# A minibinder against a Thermoactinomyces DeoR family regulator

The target, a DeoR family transcriptional regulator from Thermoactinomyces: MYQEERMMMILRHLKKHHRISVQEICEMFRVSRDTARRDLVKLSEQNAIIRTRGGAILPVLEKEVDSYKKRVGQKSEAKAKIGRLAAANIHPRDHILMDTSTTVQYAAQALEAQNVVVVTNSIDIADILSGKEGVKLHVLGGVFDPHSRYIHGAATIRHLQEFRVNKCLMGGGGITKDGIFVKDEEEGQVVKQMIACSEQVIVLADHTKFGKRFFYQVCRLEDIDLLVTDRLPDHWKECLEKANVEWSVAEG

The starting design, a 65-residue minibinder: MTPYERAVQLMAAVEAADVDSEEWPIRVGEFRQWLTENGFIDDDGEIDEDDLLEIMSRAYEILNQ

The site centers on a target loop running from Asn47 to Leu61, with hydrophobic Ile50, Ile57, Leu58 and Pro59 and basic Arg51 and Arg53. The binder meets it with three helices and an acidic loop between helices 2 and 3.

Structures and outcomes here are all computed, so every statement about binding is a prediction from a modeled interface, never a measurement. Each mutant is made from, and compared with, the best design so far, called the reference.

## Helix 2 and target Ile50

L35R replaces a helix 2 leucine that rests against target Ile50. The edit is predicted to be strongly unfavorable for binding. The arginine only grazes target Ile50 and Arg51, and binder Trp24 loses its hydrogen bond to the backbone of target Ala48. A long, positive side chain probably sits badly so near the target's arginine.

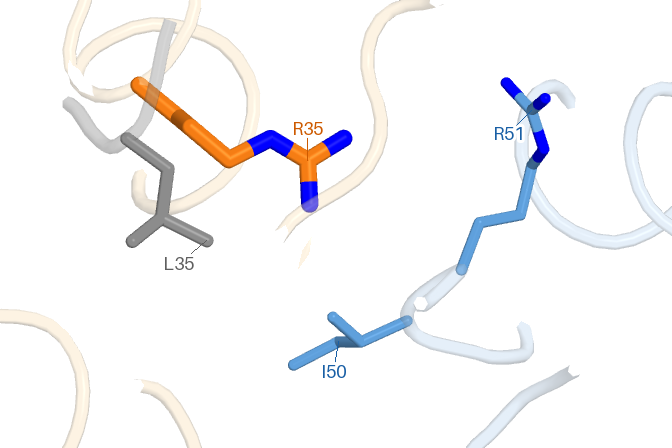
L35R beside target Ile50 and Arg51, with the old side chain gray, the new one orange and target residues blue. Dashes in these pictures mark polar contacts in a single prediction; the text counts only contacts that most of the models share.

R32Q changes an arginine in the same helix that hydrogen bonds to target Ser44 and Asn47 and touches Ile50. Predicted binding surpasses that of the reference. Gln32 keeps the Ser44 and Ile50 contacts and trades Asn47 for the backbone of target Ile49, while the backbone of binder Pro25 picks up Asn47. The shorter, neutral amide seems to fit this polar niche better. This mutant becomes the reference.

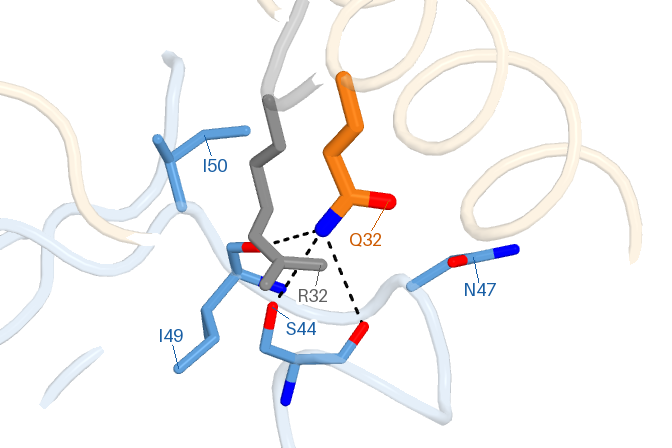
R32Q with target Ser44, Asn47, Ile49 and Ile50.

## The acidic loop and helix 3

L53R alters a helix 3 leucine lying against target Ile57, Glu64 and Tyr68. Against the reference, it ranks lower for predicted binding. Arg53 of the binder finds no lasting partner, the pose shifts, and binder Ile47 loses its backbone hydrogen bond to target Arg53. A charged side chain likely suits this partly hydrophobic patch poorly.

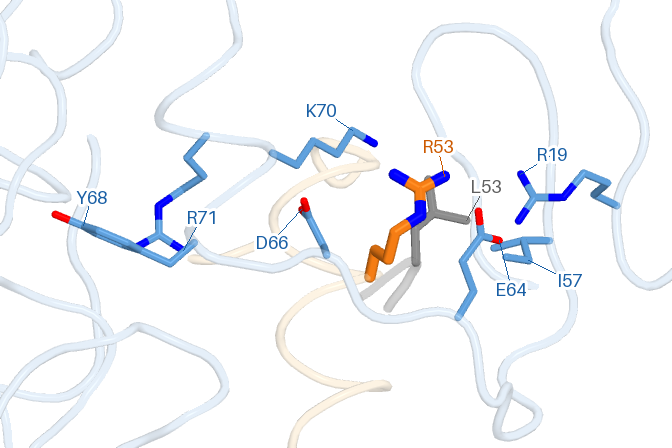
L53R near target Ile57, Glu64, Tyr68 and Arg71.

The next mutant combines E46R, I47V and L53S. In the binder's loop, Glu46 forms salt bridges with target Arg37 and Arg51, and Ile47 pairs its backbone with target Arg51 and Arg53; Leu53 sits as before. The takeaway is that predicted binding deteriorates. Arg46 puts like charge beside target Arg51, Val47 keeps the backbone pairing only with Arg51, Ser53 loses contact, and the pose moves. Charge reversal is a plausible cause, though it is not isolated.

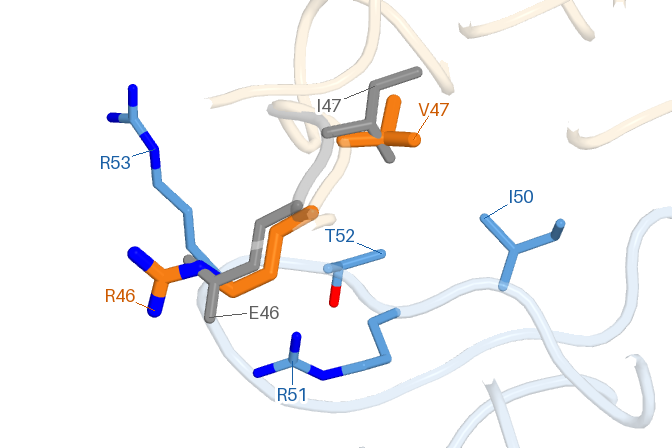
E46R and I47V against target Ile50, Arg51, Thr52 and Arg53.

I47K, E49M and E54P come together. Besides the backbone pairing of binder Ile47, they involve Glu49, which forms salt bridges with target Arg19 and Arg71, and Glu54, which touches target Tyr68. The combination is expected to weaken binding greatly. The model cannot place this binder reliably, so its contacts cannot be read. Removing acids and adding lysine near a basic surface could hurt, as could proline inside helix 3.

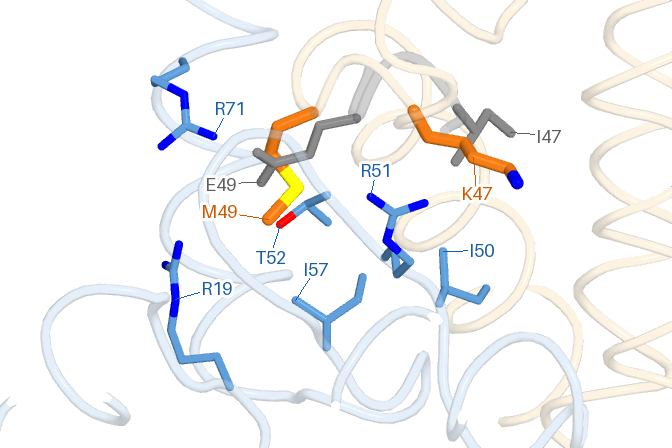
E49M and I47K with target Arg19, Arg51, Thr52, Ile57 and Arg71.

## The helices along target Ile57 to Leu61

E15Q, E22P and T36S form one mutant. Glu15, in helix 1, touches target Leu61 and hydrogen bonds to its backbone, while binder Glu22 and Thr36 have no persistent partners. The set is predicted to be favorable for binding. Gln15 still touches Leu61 without the hydrogen bond, Pro22 and Ser36 stay clear of the target, and binder Gln32 switches from Ile49 to Asn47. These contacts do not explain the gain, though removing charge near target Glu62 or stiffening a loop with proline might. All three edits enter the reference.

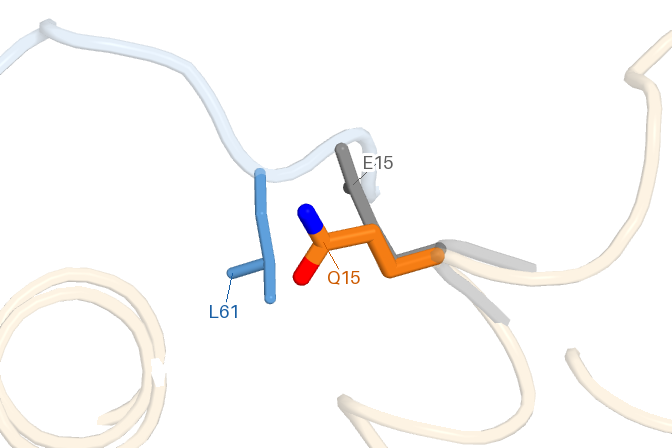
E15Q beside target Leu61.

M11Y, N38L and L53N touch each helix. Binder Met11 lies against target Pro59 and Leu61, Asn38 brushes target Phe215, and Leu53 now contacts Ile57 and Tyr68. Predicted binding trails the reference by a wide margin. Tyr11 adds a hydrogen bond to the Pro59 backbone but leaves Leu61, and neither Leu38 nor Asn53 holds a contact. Lost hydrophobic packing may be responsible, but the edits cannot be separated.

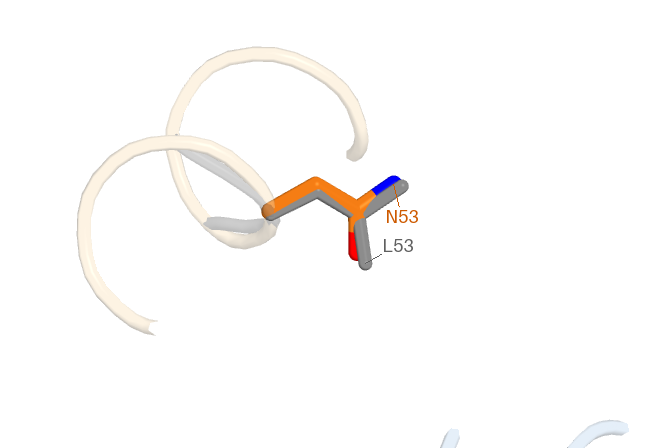
L53N, with no target residue close enough to be drawn.

D51E and L53A both fall in helix 3, where Asp51 just reaches target Phe214 and Leu53 meets Ile57 and Tyr68. The mutant ranks about level with the reference for predicted binding and is not kept. Glu51 touches target Thr208 and forms a salt bridge with Lys212, while Ala53 contacts target Arg71. Either a small nonpolar residue suffices at 53, or the new salt bridge offsets its cost.

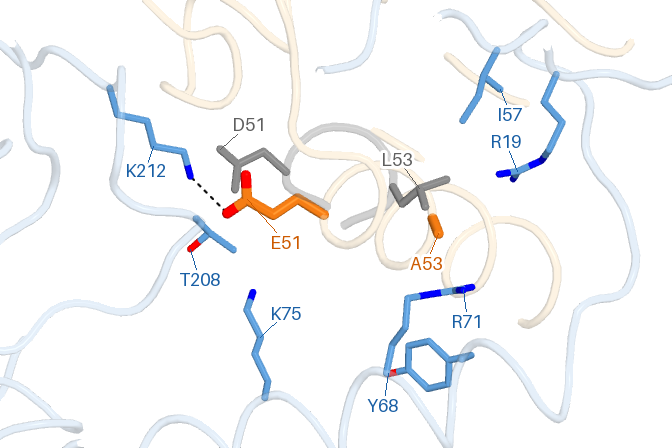
L53A and D51E with target Ile57, Tyr68, Arg71, Thr208 and Lys212.

Next come V28I, F40L and A59L. Binder Val28 touches target Asn47, Phe40 lies against target Lys183, and Ala59 has no regular contact. Here predicted binding declines. Ile28 extends to target Ile50 and Pro59, Leu40 moves to His147, and Leu59 reaches Leu61, but binder Ile47 loses its backbone bond to target Arg53. The added bulk may disturb the existing fit more than it helps.

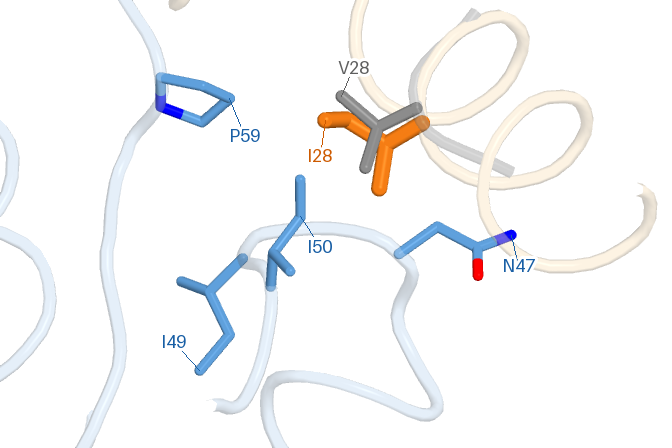
V28I among target Asn47, Ile49, Ile50 and Pro59.

## The charged contacts and their neighbors

Y4R, D20Q and E46W are made together. Binder Tyr4 has no steady partner, Asp20 forms a salt bridge with target Lys15, and Glu46 pairs with target Arg37 and Arg51. The edits are expected to weaken binding. Arg4 and Gln20 stay off the target, and Trp46 lies along target Arg51, Thr52 and Arg53 without the salt bridges. Packing apparently cannot replace the lost charge pairing, although no single edit can be blamed.

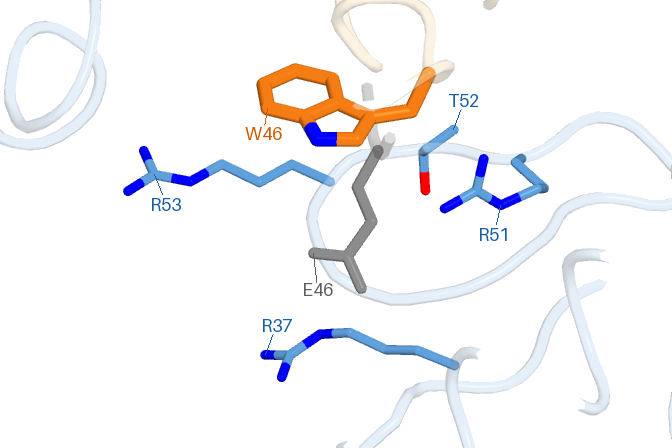
E46W with target Arg37, Arg51, Thr52 and Arg53.

P25I, L53Q and E54S follow. Binder Pro25 touches and hydrogen bonds to target Asn47, Leu53 meets Ile57 and Tyr68, and Glu54 also touches Tyr68. The set is predicted to be strongly unfavorable for binding. Ile25 preserves the Asn47 contacts, but Gln53 keeps only Tyr68, Ser54 disengages, and binder Asp50 loses a salt bridge with target Arg71. The contacts point toward helix 3, where another polar residue at 53 has left Ile57.

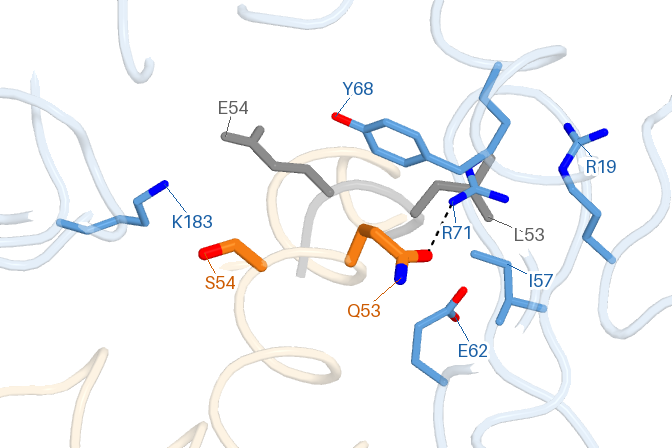
L53Q and E54S near target Ile57, Tyr68, Arg71 and Lys183.

Y4N, L53F and I62G alter the same leucine against target Ile57 and Tyr68, plus two binder residues without lasting contacts. Predicted binding falls behind the reference. Phe53 keeps both partners and adds target Arg71, while Asn4 and Gly62 make no contact. The contacts do not account for the drop; the ring may be too bulky, or glycine may loosen helix 3.

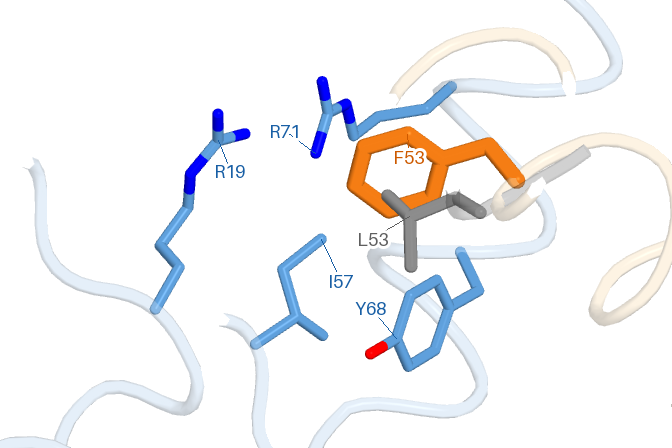
L53F with target Arg19, Ile57, Tyr68 and Arg71.

D48W replaces a loop aspartate that forms salt bridges with target Arg53 and Lys212. The mutant ranks about equally with the reference for predicted binding, so Asp48 stays. Trp48 nestles against target Arg53, His207 and Thr208 and hydrogen bonds to the backbones of Thr208 and Phe210. This looks like an even exchange of charge pairing for packing and hydrogen bonds.

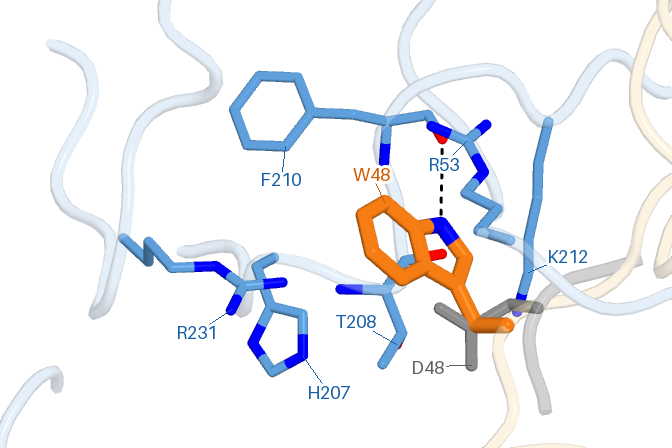
D48W with target Arg53, His207, Thr208, Phe210 and Lys212.

## The outer contacts and helix 2

Y4H, Y60L and L63A lie near the binder's ends. Tyr4 has no steady partner, Tyr60 touches target Leu61, Glu62 and Val65, and Leu63 skims Leu61. In the model, binding holds about steady, and the reference stays. Leu60 retains only Leu61, while His4 and Ala63 are free of the target. The wider reach of the tyrosine at 60 appears to add little.

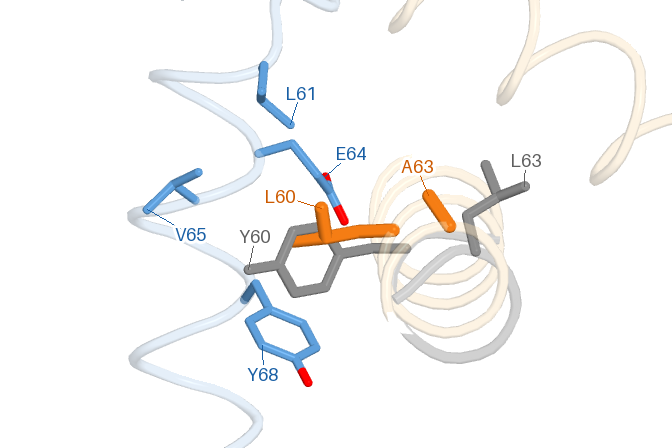
Y60L and L63A near target Leu61, Glu64, Val65 and Tyr68.

L35G and R58K change the binder leucine against target Ile50 and a helix 3 arginine that only brushes target His147. The pair is expected to improve binding. Gly35 gives up the Ile50 contact, and Lys58 forms a salt bridge with target Asp184. That bridge may drive the gain, but neither edit is tested alone. Since glycine is accommodated, the earlier trouble with L35R more likely came from the arginine than from losing leucine. Both edits join the reference.

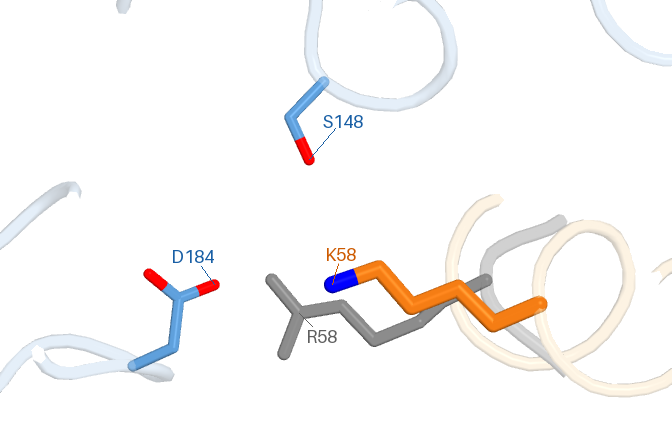
R58K with target Ser148 and Asp184.

W24F shrinks a helix 2 tryptophan that hydrogen bonds to the backbone of target Ala48 and covers Leu58, Pro59 and Val60. It is predicted to be strongly unfavorable for binding. Phe24 touches only Ala48 and Leu58, and the pose shifts. Phenylalanine lacks both the indole NH and the broad ring, which together probably anchor this end of the helix.

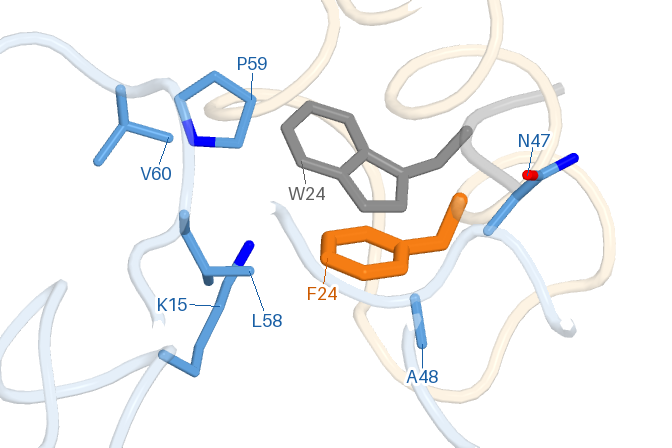
W24F with target Ala48, Leu58, Pro59 and Val60.

Y4R, D20N and F31A are combined. Binder Tyr4 now touches target Lys183, Asp20 pairs with Lys15, and Phe31 rests on Ile50. Predicted binding trails that of the reference. Arg4 and Ala31 lose their contacts, Asn20 keeps only a hydrogen bond to Lys15, and binder Glu54 loses a salt bridge with Lys183. Uncovering target Ile50 and giving up charge pairs could both contribute.

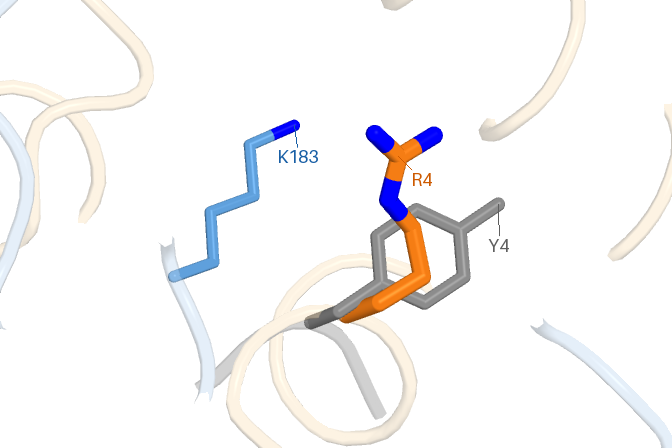
Y4R near target Lys183.

## The whole interface

The best design carries E15Q, E22P, R32Q, L35G, T36S and R58K. It has a confidently modeled interface and is predicted to bind far better than the start.

Its sequence: MTPYERAVQLMAAVQAADVDSPEWPIRVGEFQQWGSENGFIDDDGEIDEDDLLEIMSKAYEILNQ

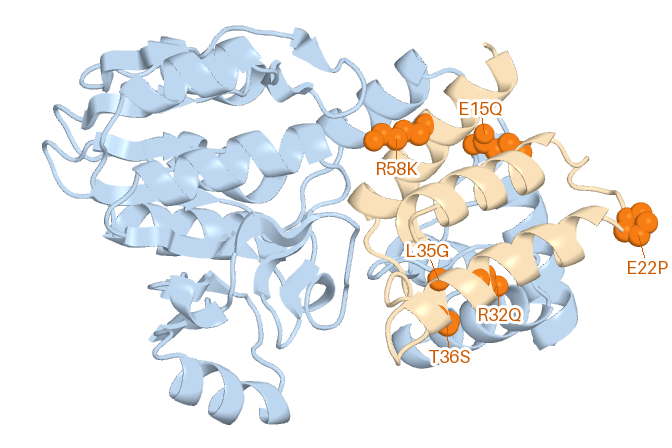
The final complex, with the target pale blue, the binder pale orange and side chains that differ from the start as orange spheres.

The predictions favor a hydrophobic core ringed by complementary charges. The clearest preferences, from single edits, are tryptophan over phenylalanine at binder position 24, bonded to target Ala48 and covering Leu58 to Val60, and glutamine over arginine at 32, beside target Ser44 and Asn47. Leucine at 53 suits target Ile57, though alanine is tolerated alongside D51E. Binder Met11, Phe31, Leu52 and Met56 complete the nonpolar surface over target Ile50, Ile57 and Pro59.

Combined edits suggest keeping acids at binder positions 20, 46 and 49, facing target Lys15, Arg37, Arg51 and Arg19, and preserving the backbone pairing of binder Ile47 with target Arg51. Lysine at 58 can reach target Asp184, while positions 48 and 60 allow some freedom. The predictions argue against arginine at 35, polar or charged residues at 53, and, less directly, positive charge in the acidic loop or proline within helix 3.